# A nanobody against Lacticaseibacillus methylated-DNA--[protein]-cysteine S-methyltransferase

Target sequence: MSYQYEFVDTNMGRFLLMSRADRLVYVGGPQSQLEDAREMLHLTDDAQFEANALAPGLVASFRTLLTGETTPMDPCLYAVHGTDFQQTVYEQLRAVPFGETRTYSQLAEAIGRPNSVRAVAHAVAQNPLLIVQPCHRIVPKAGGIGQYSGGRDLKRKLLDFEAGKCVDLPM

Starting nanobody, numbered sequentially rather than by an antibody scheme: QVQLVESGGGLVQAEGSLRLSCLVSGDIDFNYNMGWYRQAPGKQREFVARIRPDGDTRYADSVRGRFTISKDNSKKTLYLQMGSLQPEDTAVYYCRLFANFGYWGQGTQVTVSS

Computed backbone of the complex, before any changes:
């Protein structure tokens, strides 16, 4: 199985983008490395990685998501792998609009599984496509954003950016 | 919120052994792939070992046969047993929980003297 990857510098940090068959399959945040993609995608040991070989336009399409454009990425440009339950969660995750948030309980209710909040949280944490599937928009009950200091600053910066607040990352 | 706290680092002579621990705390089940990375001065953080919830393990080539990753679900603790240590194993070792946005520990220093 052959995968293409590229590290992409943005105003929100350096992301790892990975594709197969000309579709994004993985987007990892700052500090992500190939082994993170291997584990998040459940890749076998014989997976092959090719540097700087993404199809034209995938990087550009990804960058537009970070410019304040509210239009989601064209579904033809990515592929979401996961169990049936994960796919159900990710469908609802993608429906959360730019600038809005939902709690994990609200997401569980939206999929018709209000008693499955922990399973929903696990599925959200396993999202292979940061930004494209906006897992940063799922937050704990009110007041939870303040607990992402230190090495988890990306989620806070994305939420501040979408709320129209100042973001310190250079472009 | 989740915290990962590494311990067990220190100074050890070449060919020696050391056992690292990583305590996972917070409102999260212990049902994630977990692993160890390390970072030597001036180098990028590199993969060392990973264990899945079903117990399946994988190791970097440089440590295979010398290091053993394991976990204790009841103690919410990840372990790295390091044997036959060499000066090249000197690094800060980080615990990793494989999730989007990622969970990392603060690291524990391992120094191997010749």
């Amino acid at each position: 199985m052959s995968y293409q990857y590229e590290f992409v510098d943005t105003n929100m940090g350096r992301f790892l983008l990975m594709s197969r068959a000309d579709r994004l399959v993985y987007v990892g945040g700052p500090q992500s490395q190939l082994e993170d993609a291997r584990e998040m995608l459940h890749l076998t040991d014989d997976a092959q990685f090719e540097a700087n070989a993404l199809a034209p336009g995938l990087v550009a399409s990804f960058r537009t998501l970070l410019t304040g454009e509210t239009t989601p990425m064209d579904p033809c440009l990515y592929a979401v792998h996961g169990t049936d339950f994960q796919q159900t969660v990710y469908e609802q995750l993608r429906a959360v609009p730019f600038g809005e948030t939902r709690t994990y309980s609200q997401l569980a209710e939206a999929i018709g599984r209000p008693n499955s909040v922990r399973a929903v949280a696990h599925a959200v944490a396993q999202n292979p496509l940061l930004i494209v599937q906006p897992c940063h928009r799922i937050v704990p009950k009110a007041g939870g954003i303040g607990q992402y200091s230190g090495g988890r600053d990306l989620k806070r910066k994305l939420l501040d950016f979408e709320a129209g607040k100042c973001v310190d990352l250079p472009m | 919120q989740v915290q990962l706290v590494e311990s067990g680092g220190g100074l050890v002579q070449a060919e020696g052994s050391l056992r690292l621990s990583c305590l996972v705390s917070g409102d999260i089940d212990f049902n994630y792939n977990m692993g160890w990375y390390r970072q030597a001065p001036g180098k990028q953080r590199e993969f060392v070992a990973r264990i899945r919830p079903d117990g399946d393990t994988r190791y970097a080539d440089s440590v295979r046969g010398r290091f053993t990753i394991s976990k204790d679900n009841s103690k919410k603790t990840l372990y790295l047993q390091m044997g036959s240590l060499q000066p090249e194993d000197t690094a800060v070792y980080y615990c990793r929980l494989f999730a989007n946005f990622g969970y990392w520990g603060q690291g524990t220093q391992v120094t191997v003297s010749s």

However plausible they look, the structures and binding effects described here were computed, not measured.

## CDR3 and the target's acidic helix

With A99V and N100S together in CDR3, interaction with the target was predicted to be favoured. V99 lay against target A125, as the alanine had. S100 kept the main-chain hydrogen bond to A125 and traded contacts with target L130 and C135 for hydrogen bonds to the backbone of V124, A125 and N127. A short hydroxyl side chain plausibly suited this niche, though neither mutation was tested alone. This mutant became the incumbent.

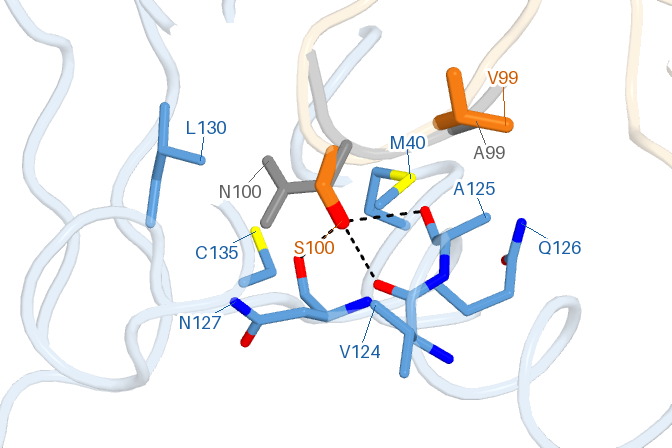
A99V and N100S near target V124, A125 and N127, with old side chains gray, new ones orange and target residues blue. The close-ups each come from a single predicted structure, whose polar contacts are dashed; a bond that most other predictions lack is treated as absent in the text.

Within the binder, R96M sharply decreased predicted affinity. This CDR3 arginine had formed a salt bridge with target D36, which methionine only grazed. Methionine is long but uncharged, so the missing charge was the likely cause.

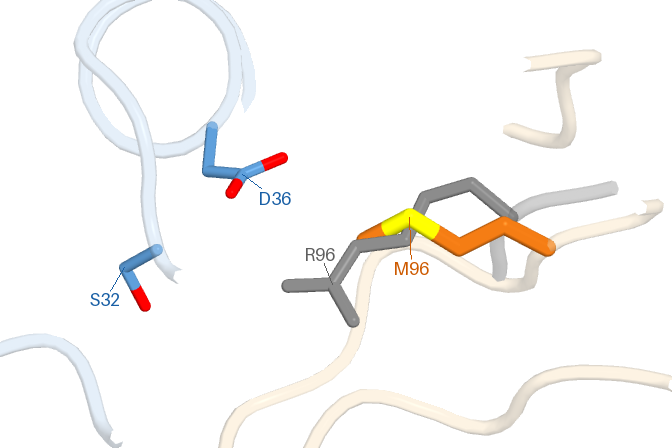
R96M beside target S32 and D36.

The R58E, V99I, F101Q mutant was predicted to bind far worse. It could not be placed reliably on the target. In CDR2, R58 had paired with target E35 and D45, which glutamate might repel, while glutamine put a polar group where F101 had met target L130, C135 and L158. The blame could not be divided among the mutations.

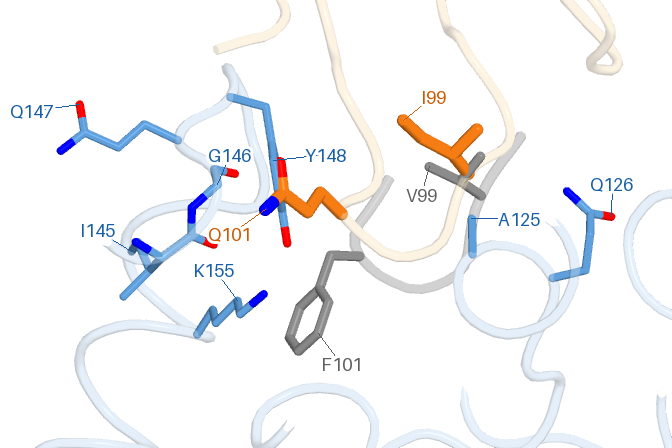
F101Q and V99I, overlaid on the earlier pose, near target A125, Y148 and K155.

What Y32A, V99S and F101Y did together was greatly reduce predicted binding. In CDR1, A32 gave up the tyrosine's contacts with target H122 and A125, while S99 still touched A125. Y101 gained target Y148 and a hydrogen bond to the backbone of H136, but lost L154 and L158. Extra polarity in CDR3 may have been costly, although no mutation was isolated.

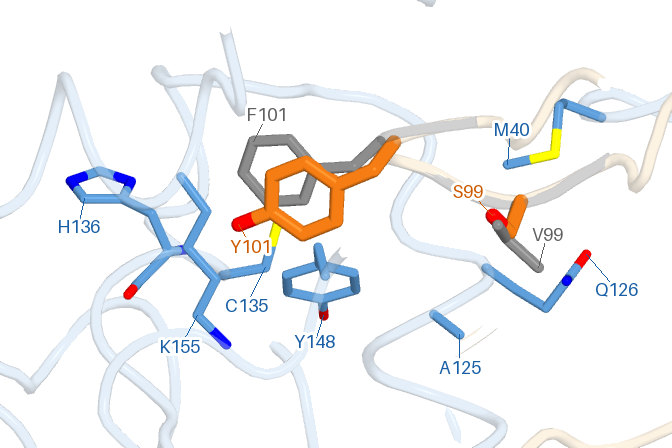
F101Y and V99S near target A125, C135, H136 and Y148.

With R50A and R96M, the modelled interaction was disfavoured. The salt bridges from binder R50 to target E39 and from R96 to target D36 both disappeared. Oddly, the drop was smaller than for R96M alone. Binder R52 now paired with E39 and may have partly compensated.

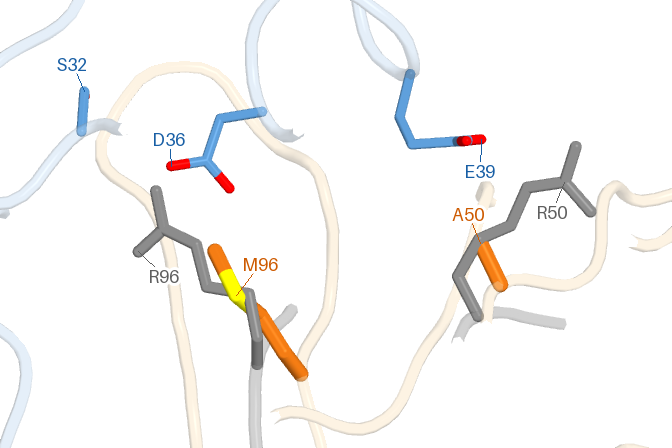
R50A and R96M facing target D36 and E39.

## The CDR3 tip and its surroundings

The V99W change strongly decreased computed affinity. Tryptophan still touched target A125, but binder Y32 lost A125 and Q126, and framework Y37 lost its hydrogen bond to the backbone of target D36. The bulky ring seemingly disturbed its neighbours.

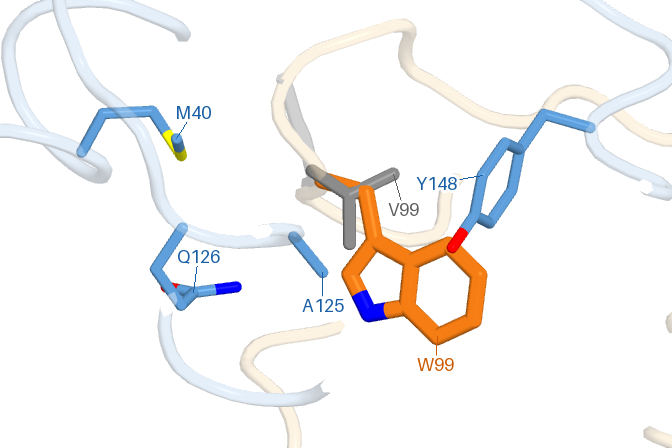
V99W near target A125, Q126 and Y148.

The S100H mutant was expected to bind worse. Histidine touched more of the target, adding V124, A125 and C135, yet lacked the serine's side-chain hydrogen bonds to the backbone of A125 and N127. A ring may have fitted this niche less neatly than a hydroxyl.

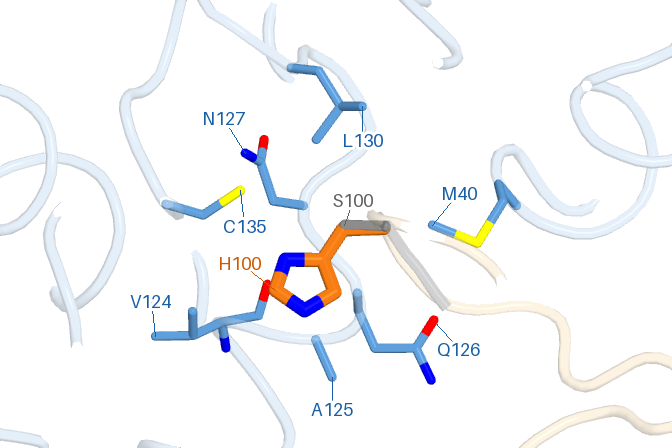
S100H among target V124, A125, N127 and C135.

Together, R50F, R52N and F101S cut predicted binding severely, and no dependable binding position emerged. R50 had paired with target E39, R52 had brushed it, and F101 had covered the patch around target L130. Losing either the charges or the nonpolar ring could have been responsible.

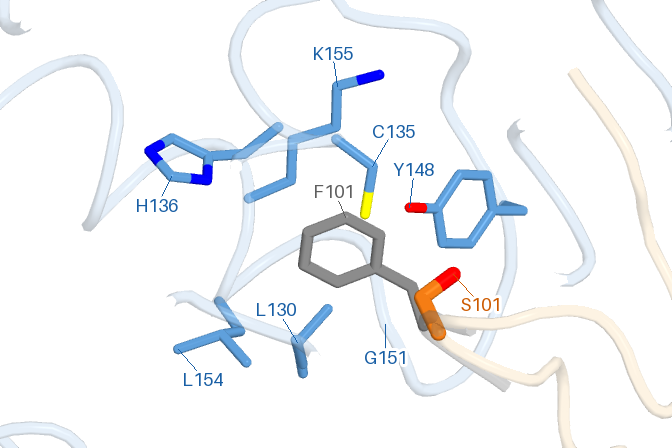
F101S, overlaid on the earlier pose, near target L130, C135, H136 and L154.

## CDR1 and the two ends of the target-facing CDR3 segment

Under Y103G in CDR3, the interaction was predicted to be favoured. The tyrosine had rested against target Y148; glycine instead made a main-chain hydrogen bond with target S149. Removing the side chain apparently let the two backbones meet. In CDR1, D27 gained a salt bridge with target R118, and Y32 left target A125 and Q126 and hydrogen-bonded to Y148. This mutant became the incumbent.

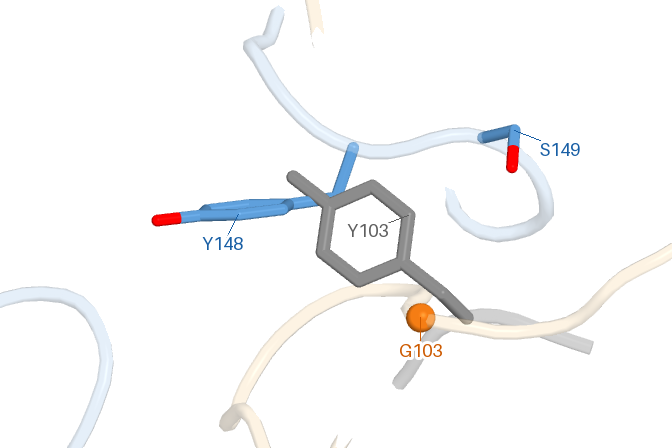
Y103G beside target Y148 and S149.

In CDR1, N33H left predicted affinity essentially unaltered. Histidine preserved the asparagine's hydrogen bond to target E39 and added contact with H42, while binder Y37 loosened against target D36. Either side chain seemed an adequate partner for E39, and the incumbent stayed.

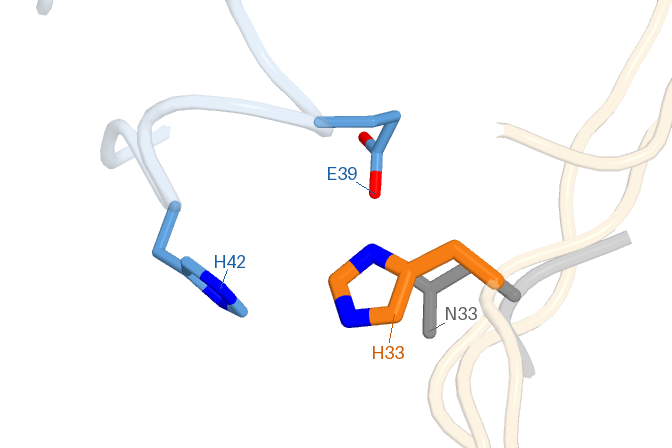
N33H beside target E39 and H42.

The Y32T, N33H, F101I mutant was predicted to bind better. T32 gave up target H122 and Y148 and found no lasting partner, while H33 again met E39 and H42. I101 kept target L130, C135 and H136, exchanging L154, K155 and L158 for G151, so a compact nonpolar side chain seemed sufficient. Binder R52 also gained a hydrogen bond to the backbone of target L43. Since N33H alone had been neutral, the gain presumably involved the other mutations, but the contacts did not settle how. All three were carried into the new incumbent.

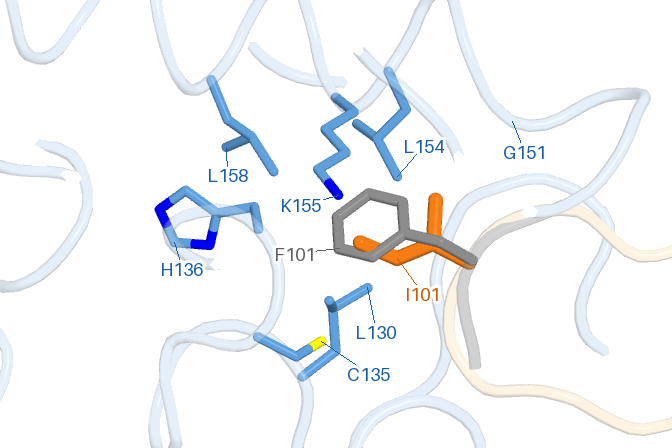
F101I near target L130, C135, H136 and G151.

What S100G did was drastically reduce predicted binding, leaving the complex without a trustworthy arrangement. Serine had touched target N127 and hydrogen-bonded to its backbone. Glycine has no hydroxyl, and its flexibility may also have unsettled the main-chain bond to target A125.

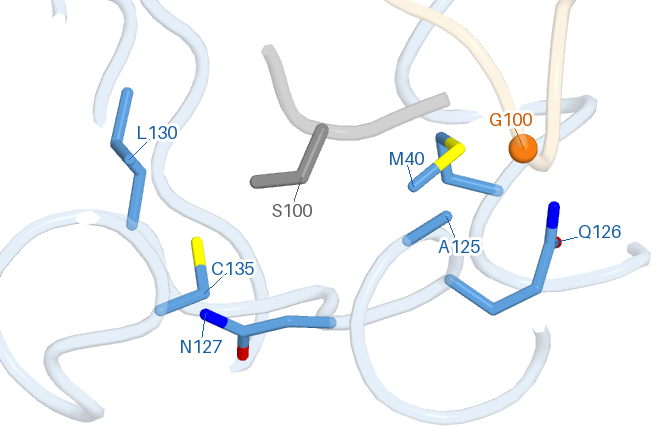
S100G, overlaid on the earlier pose, near target A125 and N127.

## The binder's arginines and the target's Y148 loop

With R50K and R96G, the modelled interaction was heavily disfavoured, and the binder's placement became uncertain. R50 had bridged target E39 and D45, and R96 had paired with D36. Lysine kept the charge but not arginine's forked head. Given the R96M result, losing R96 could have been enough, so lysine's own effect remained unknown.

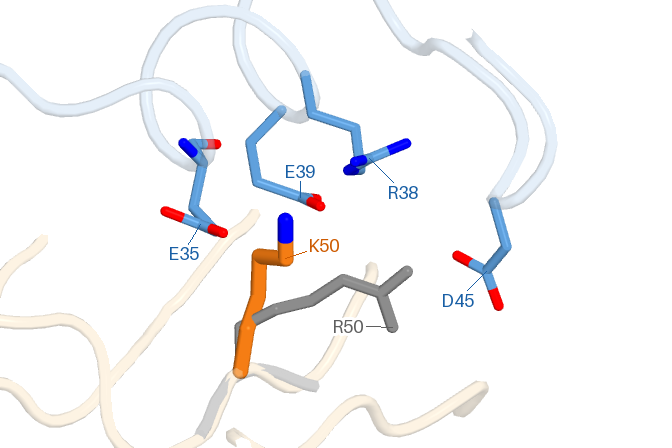
R50K, overlaid on the earlier pose, near target E35, E39 and D45.

The G103S change greatly decreased predicted affinity, and no convincing complex formed. The main-chain bond to target S149 may have needed glycine's close approach or unusual backbone angles. Size alone was no explanation, since the earlier tyrosine had been accommodated without that bond.

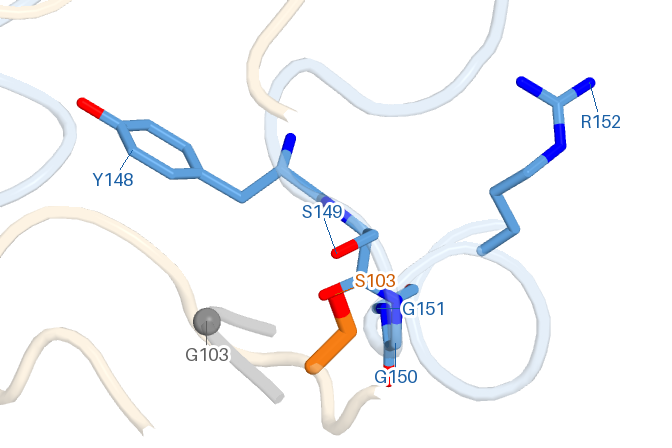
G103S, overlaid on the earlier pose, near target Y148, S149 and G150.

The R52I, G103H mutant was expected to bind far worse, and it too lacked a reliable placement. Isoleucine could not reproduce R52's salt bridge with target E39 or its hydrogen bond to L43. However, even serine had been damaging at binder position 103, so histidine might have accounted for the whole loss.

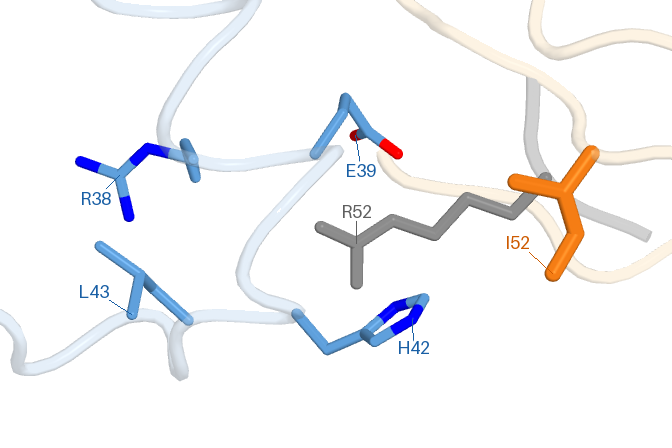
R52I near target E39, H42 and L43.

In CDR1, D27E and I28H together left predicted binding about as it was. E27 kept the salt bridge with target R118 but fitted against it less closely. H28 contacted and hydrogen-bonded to target Y148, which isoleucine had only skimmed. The effects may have been small or may have cancelled, and neither mutation was retained.

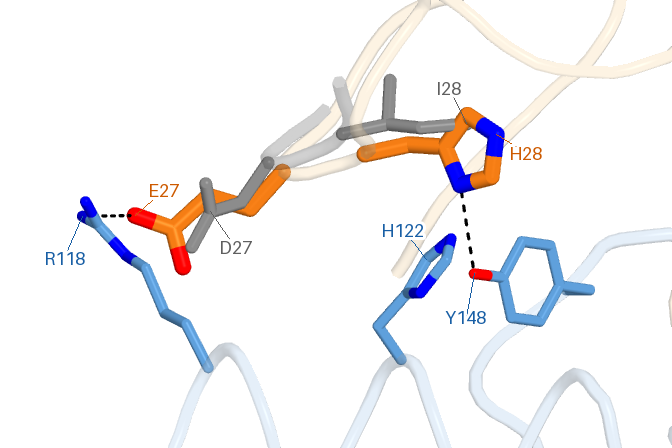
D27E and I28H near target R118, H122 and Y148.

## The whole interface

The best design carried Y32T, N33H, A99V, N100S, F101I and Y103G, and was predicted to bind far better than the start, with a confidently modelled interface.

Final sequence: QVQLVESGGGLVQAEGSLRLSCLVSGDIDFNTHMGWYRQAPGKQREFVARIRPDGDTRYADSVRGRFTISKDNSKKTLYLQMGSLQPEDTAVYYCRLFVSIGGWGQGTQVTVSS

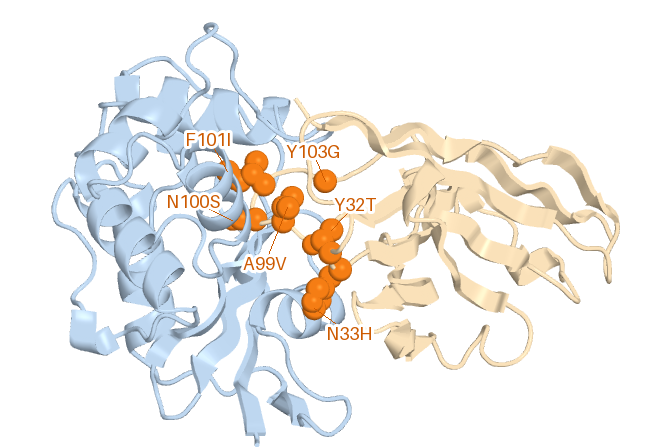
The final complex, with the target pale blue, the binder pale orange and side chains that differ from the start as orange spheres.

The predictions favoured a binder that met the target's acidic D36, E39 and D45 with arginines. The evidence was clearest for R96, opposite D36. Binder R50, R52 and R58 also formed salt bridges but were never mutated alone. Asparagine or histidine at binder position 33 served target E39, and an acid at position 27 paired with target R118.

In CDR3, the predictions favoured a modest nonpolar side chain such as valine at 99, against target A125, and serine at 100, beside the backbone of A125 and N127. Position 101 suited isoleucine or phenylalanine against target L130, C135 and H136. Glycine at 103 joined framework V2, L4 and W104 in hydrogen bonding with target S149.

The changes to avoid were removal of R96, tryptophan at 99, histidine or glycine at 100, and replacement of G103. Polar residues at 101 also looked unpromising, though they appeared only alongside other mutations.